User: How can an antibody grip a site where hydrophobic side chains lie among carboxylates and arginines, so that covering one kind risks burying the other without a partner? The target is a bacterial DUF433 domain-containing protein.

Target sequence: MSNLLSRITVNPKQCGGRPCIRGMRIRVSDVLDLFAAGLSAEQILTEMPDLEADDLKAALIYASRKLNHPVLVA

Starting antibody Fv: VH: QVQLVQSGAEVKKPGASVKVSCKASGYTFTTSIMHWVRQAPGQGLEWMGWILIGTGLTKYHQNFKDRVTMTRDTSISTAYMELSRLRSDDTAVYYCARGITDLISGTVRDYWGQGTTVTVSS VL: DIVMSQSPSSLSASVGDRVTITCKSSQSLYLKDTKKNILAWYQQKPGKSPKLLIYWASTRASGVPDRFSGSGSGTDFTLTISSLQPEDFATYYCQQLRLPWTFGQGTKLEIK

Predicted structure:
Amino acid sequence: MSNLLSRITVNPKQCGGRPCIRGMRIRVSDVLDLFAAGLSAEQILTEMPDLEADDLKAALIYASRKLNHPVLVA
Amino acid sequence: QVQLVQSGAEVKKPGASVKVSCKASGYTFTTSIMHWVRQAPGQGLEWMGWILIGTGLTKYHQNFKDRVTMTRDTSISTAYMELSRLRSDDTAVYYCARGITDLISGTVRDYWGQGTTVTVSS
Amino acid sequence: DIVMSQSPSSLSASVGDRVTITCKSSQSLYLKDTKKNILAWYQQKPGKSPKLLIYWASTRASGVPDRFSGSGSGTDFTLTISSLQPEDFATYYCQQLRLPWTFGQGTKLEIK
Repeated sequence: MSNLLSRITVNPKQCGGRPCIRGMRIRVSDVLDLFAAGLSAEQILTEMPDLEADDLKAALIYASRKLNHPVLVA
Repeated sequence: QVQLVQSGAEVKKPGASVKVSCKASGYTFTTSIMHWVRQAPGQGLEWMGWILIGTGLTKYHQNFKDRVTMTRDTSISTAYMELSRLRSDDTAVYYCARGITDLISGTVRDYWGQGTTVTVSS
Repeated sequence: DIVMSQSPSSLSASVGDRVTITCKSSQSLYLKDTKKNILAWYQQKPGKSPKLLIYWASTRASGVPDRFSGSGSGTDFTLTISSLQPEDFATYYCQQLRLPWTFGQGTKLEIK
């Protein structure tokens, strides 16, 4: 399939070094926050038309991979 | 009916701050994005930034990021825009706006507040 | 920021006339993957907030009369009013929908 993760960019001088969408000022966490606030994918793409459906998928996959590690809690 | 009702006109001196309110009704406020746009007299429209109401996340245009603060109070369905260190060229009508949205499937439109006139003069 | 340039800055016309307003962007607004041009047109009457007419370059917003149409792609866009009505005398703005949003300087349409 497509290389979705290539849509995620990391630049120390941009977005505070946080993962962003295709070099834009929109971070992966911003996409997650949109979903967490209850916006559907369709609503996000309508209201933020610079985003593409594959950007939303890429953000979710990137976050899933970064979170897939043990959490040691007291 | 969707409504965005803004606070009244303000007259300010240079160096002061202004806080404009935008009360929303007729839709689910917490699952929305609010934009702020201003229009100087006889001029076009200038985007200032947006706030994601559900989380409080903001993005500001670079020209305002050192002076603007956008907030909201979800308990009263109200968004706020505060602009500090006012200058005479901040004289404008300030709008809150939903922008392009589809609140009812297939019914695409925008929603704007009525505007708040801010006059900055010595 | 993407610069939006409108032409003309103003024009005079009579009821019943056909009017065109053009808008050029400094960068392409065509999104290849979605096949959309992320450009909108607004109408604004004195003392009123803007009202959406056209989105995605050519789709009329809800409640907008058929006499309003949009066309163009990439960097060059046109708003056409096929037969002016008295209520159409207003200022018209184009807007590009990437963040940060930018607007054209406006076209004032006046009664002749």

Expert: It has to match both shape and charge. Every structure and binding effect here is computed rather than measured. H: and L: mark heavy- and light-chain residues, numbered sequentially along each chain; unprefixed residues are the target's. Each candidate is built on and compared with the running best, initially the starting design.

User: Could H:T31F with H:L52V weaken the interaction with the target?

Expert: Yes, the pair is predicted to weaken it. In CDR-H1, phenylalanine still touches G38 but loses threonine's backbone hydrogen bond to Q43. In CDR-H2, leucine spans D33, L34 and A37, whereas the shorter valine reaches only L34. Either loss could be responsible.

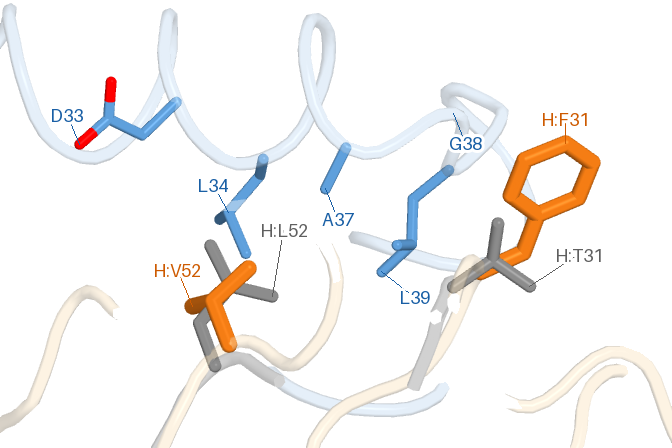
H:T31F and H:L52V near D33, L34, A37 and G38, with old side chains gray, new ones orange and target residues blue. Only one of the repeated predictions is pictured each time, with dashes for its possible hydrogen bonds; the description keeps to bonds found in a majority of the models.

User: Tighter or looser binding after H:I33K?

Expert: Much looser, by prediction. Isoleucine rests against L39, while the lysine candidate cannot be placed reliably. Burying a charge beside that leucine is probably costly.

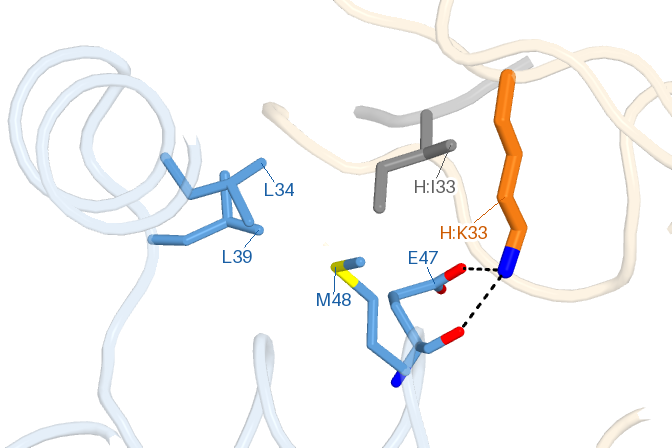
H:I33K near L34, L39, E47 and M48.

User: Tell me what H:I33H does to affinity for the target.

Expert: It sharply lowers predicted affinity, again leaving the binding arrangement uncertain. Histidine is usually neutral, so charge alone is an unlikely explanation. Both replacements are polar, suggesting that the surface at L39 prefers an aliphatic partner.

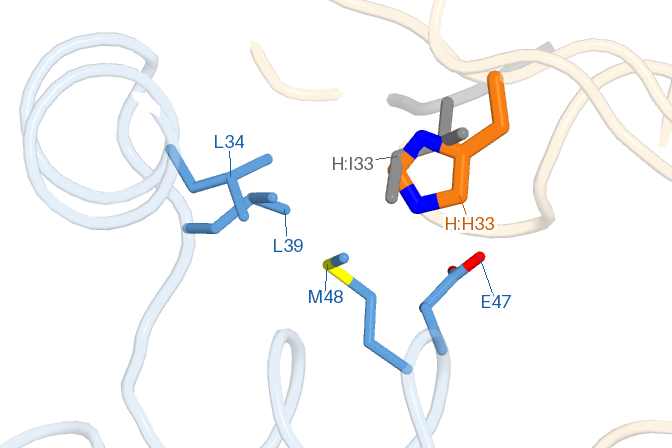
H:I33H near L34, L39, E47 and M48.

User: Would H:K59A with L:D33F be a step backward for this binder?

Expert: Yes, modelled binding worsens greatly. H:K59 forms a salt bridge with D30, and L:D33 another with R7. Neither uncharged replacement can do that, although no trustworthy structure emerges to show what they do instead.

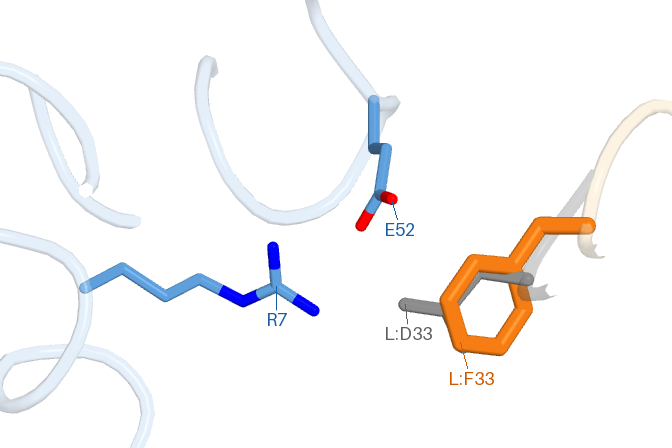
L:D33F near R7 and E52.

User: Statement: L:D33L alone would impair recognition of the target. True?

Expert: True, recognition is expected to suffer, and leucine's contacts are unresolved. The CDR-L1 aspartate lies close to the like-charged E52, but its attraction to R7 apparently outweighs that repulsion.

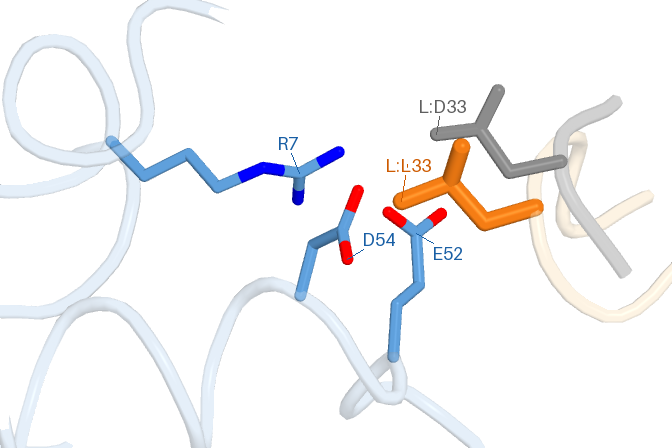
L:D33L laid onto the earlier design's pose, near R7, E52 and D54.

User: Could H:L52N weaken the interaction?

Expert: Yes, severely, according to the prediction, which settles on no clear pose. Asparagine puts an amide where leucine covers D33, L34 and A37. This stretch of helix seems to favor nonpolar bulk, which also fits the earlier candidate containing valine.

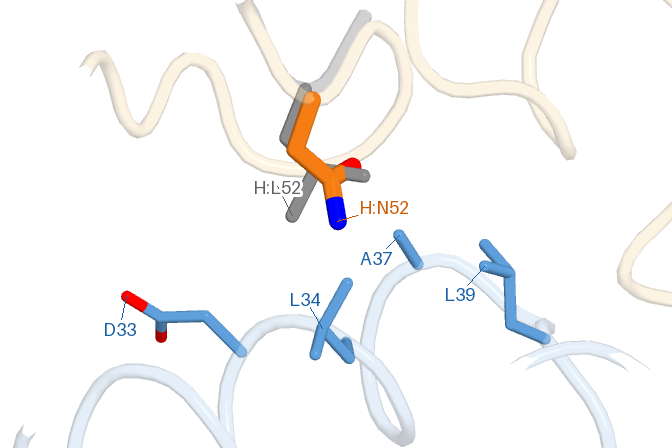
H:L52N laid onto the earlier design's pose, near D33, L34 and A37.

User: Tighter or looser after H:R98N?

Expert: Far looser in the model. This CDR-H3 arginine forms a salt bridge with E47. Asparagine's placement is uncertain, but its lack of charge and reach plausibly explains the drop.

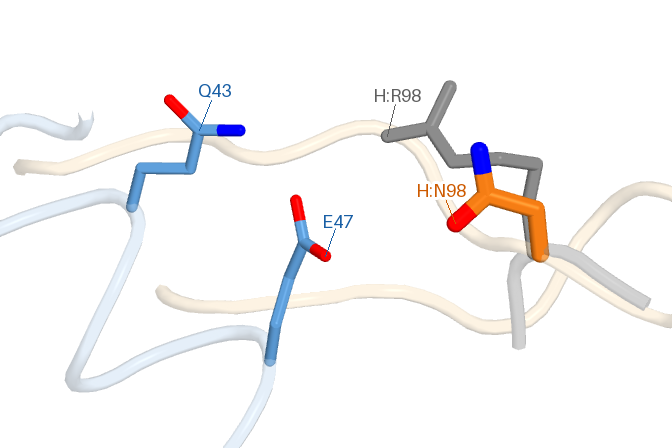
H:R98N laid onto the earlier design's pose, near Q43 and E47.

User: Tell me what H:V108I does to affinity.

Expert: It raises predicted affinity greatly, and this candidate becomes the running best. Neither residue holds a consistent contact with the target. Elsewhere, H:T55 gains packing and a hydrogen bond with D33, and L:Y55 gains a hydrogen bond to the T46 backbone. The extra carbon may adjust how CDR-H3 sits, but direct contacts do not explain the gain.

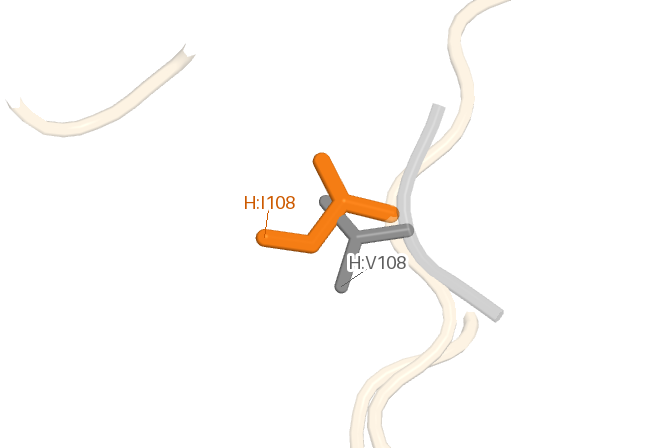
H:V108I, with no target residue close enough to draw.

User: Would adding H:W50Q be a step backward?

Expert: Yes, computed binding worsens markedly. Tryptophan lies against M48, whereas glutamine finds no lasting partner, probably lacking the broad ring that suits methionine. The H:T55 bond to D33 and L:W56 packing against T46 also disappear, although H:R98 regains a salt bridge with E47.

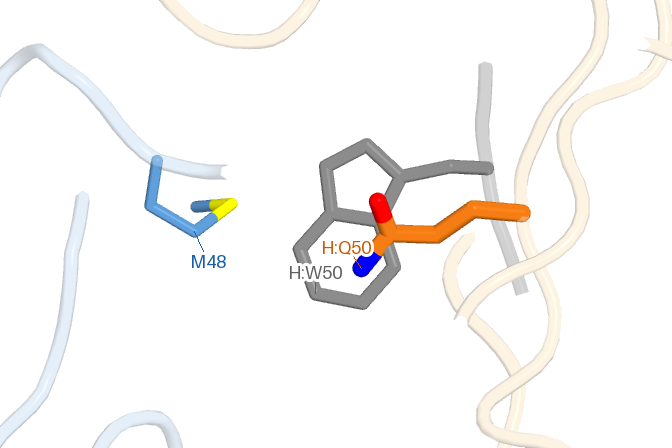
H:W50Q near M48.

User: Statement: L:L31Y with L:Y55E would impair recognition. True?

Expert: True, predicted recognition falls steeply, with no dependable pose. L:L31 normally touches D50, while the framework residue L:Y55 contacts T46 and bonds to its backbone. Tyrosine might crowd the first site, or glutamate might be repelled by this acidic face.

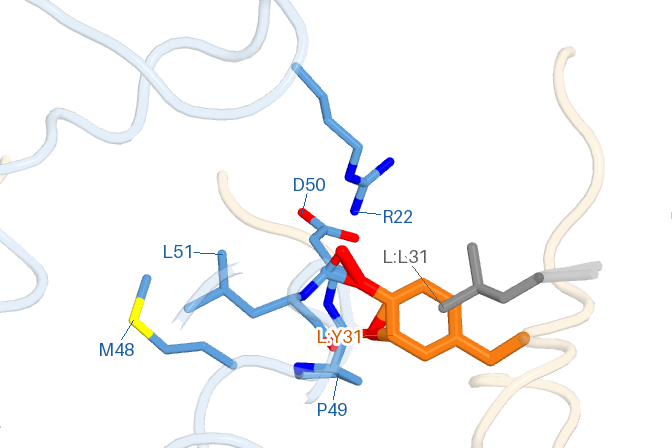
L:L31Y near R22, P49 and D50.

User: Could H:K59E with L:L97F weaken the interaction?

Expert: Yes, a large loss is expected, though the new contacts are unclear. Glutamate could relieve lysine's repulsion with R27, but would repel its former partner D30. Phenylalanine may also be too bulky for leucine's place against P49.

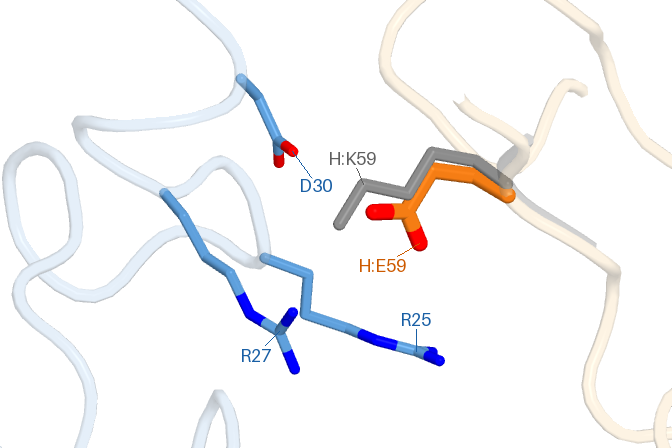
H:K59E laid onto the earlier design's pose, near R25, R27 and D30.

User: Tighter or looser after H:I104L with L:R98Y?

Expert: Much looser, the model says. In CDR-L3, tyrosine touches M24 and D50 but gives up arginine's salt bridge to D50, and L:W56 loses contact with T46. Neither H:I104 nor its replacement engages the target steadily. The lost charge is a plausible cause, but an indirect heavy-chain effect remains possible.

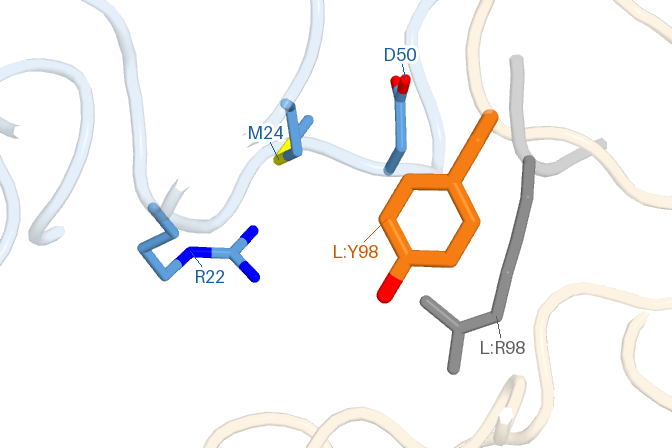
L:R98Y near R22, M24 and D50.

User: Tell me what H:T30W with H:L103N does to affinity.

Expert: It lowers computed affinity substantially. Tryptophan only grazes A37, as threonine does, while asparagine loses leucine's packing against E42 and Q43. L:L99 picks up M48, but L:W56 leaves T46. Leucine may usefully cover the carbon portions of those polar side chains, though its contribution is not isolated.

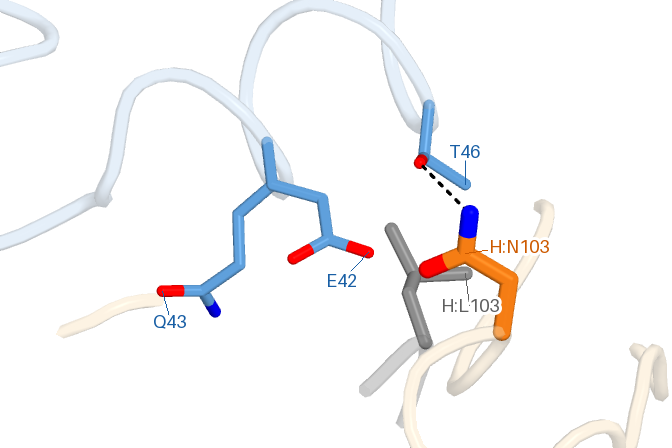
H:L103N near E42, Q43 and T46.

User: Would H:T101R with L:W56L be a step backward?

Expert: Yes, a large one in predicted binding. Threonine only brushes Q43 and E47, while arginine forms a salt bridge with E47. Leucine contacts P49 where tryptophan contacts T46. L:D1 gains a salt bridge with R25, and light-chain packing grows elsewhere, but H:T31 and H:T55 lose their hydrogen bonds to Q43 and D33. The interface seems to shift at a cost the new salt bridges cannot repay.

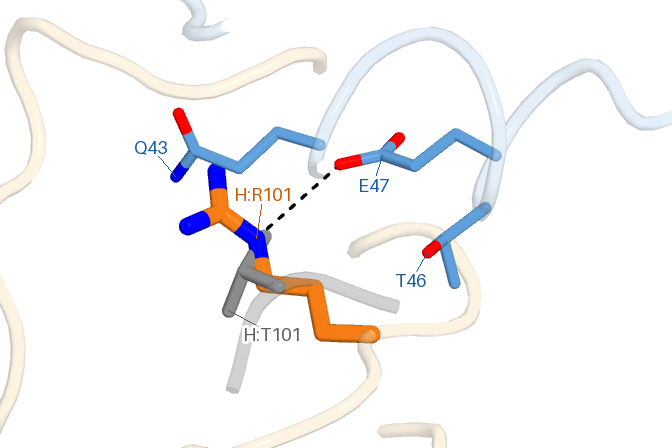
H:T101R near Q43, T46 and E47.

User: Statement: H:T31S with L:Y55M would impair recognition. True?

Expert: True, modelled recognition is far poorer. Serine keeps the G38 contact but loses the backbone bond to Q43. Methionine, lacking tyrosine's ring and hydroxyl, lets go of T46. H:I33 gains contact with E47, but the R7 salt bridge and some light-chain packing at P49 and D50 vanish, suggesting a wider disturbance.

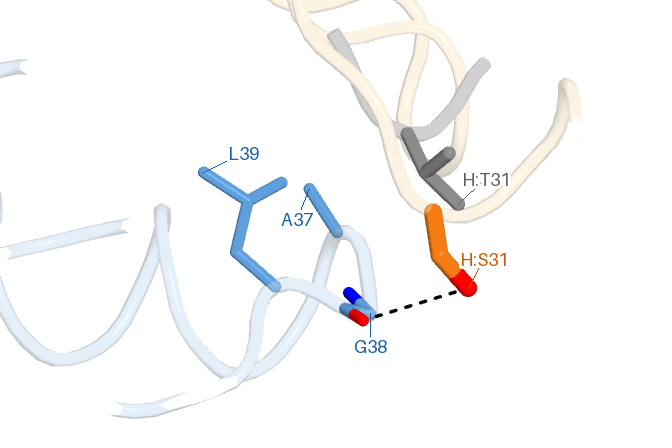
H:T31S near A37, G38 and L39.

User: Could H:I100P with H:D102N weaken the interaction?

Expert: Unlikely; the pair is predicted to strengthen it and is kept in the running best. Proline, like isoleucine, only skims T46 and E47. Where aspartate has no stable contact, asparagine hydrogen-bonds to E42 and T46 and rests against T46. The H:R98 salt bridge to E47 also returns. A neutral hydrogen-bond donor probably suits this acidic helix, and proline may stiffen the loop, but their effects cannot be separated.

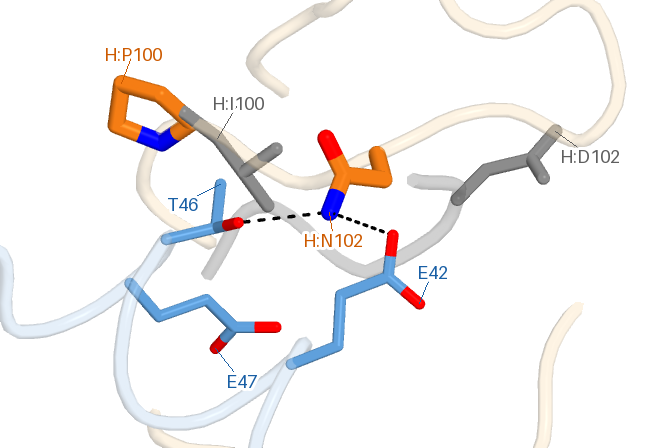
H:I100P and H:D102N near E42, T46 and E47.

User: Which candidate ranks highest overall?

Expert: The one carrying H:V108I, H:I100P and H:D102N. Its predicted binding is far better than the starting design's, with moderate confidence in the interface.

Final sequence: VH: QVQLVQSGAEVKKPGASVKVSCKASGYTFTTSIMHWVRQAPGQGLEWMGWILIGTGLTKYHQNFKDRVTMTRDTSISTAYMELSRLRSDDTAVYYCARGPTNLISGTIRDYWGQGTTVTVSS VL: DIVMSQSPSSLSASVGDRVTITCKSSQSLYLKDTKKNILAWYQQKPGKSPKLLIYWASTRASGVPDRFSGSGSGTDFTLTISSLQPEDFATYYCQQLRLPWTFGQGTKLEIK

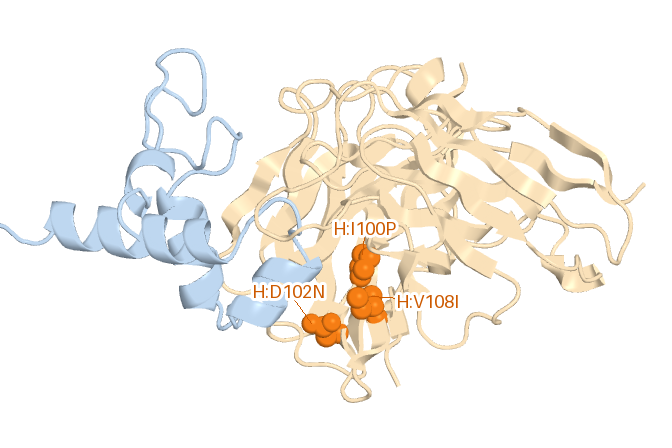
The whole final complex, with the target pale blue, the binder pale orange and side chains differing from the start as orange spheres.

User: What does this target want from a binder?

Expert: The predictions favor aliphatic side chains at H:I33 and H:L52 over the patch formed by L34, A37, L39 and M48. They also favor keeping the aromatic H:W50, although its M48 contact is not evident in the final model. Around that patch, they favor complementary charges: H:K59 for D30, H:R98 for E47, L:D33 for R7 and L:R98 for D50.

Along E42 to T46, they favor neutral hydrogen-bonding partners at H:T31, H:N102 and L:Y55, with H:I108 and perhaps H:P100 supporting CDR-H3. Positions changed only in pairs are less certain. The predictions argue against polar groups on the hydrophobic patch, removing paired charges, and trading established hydrogen bonds for new salt bridges.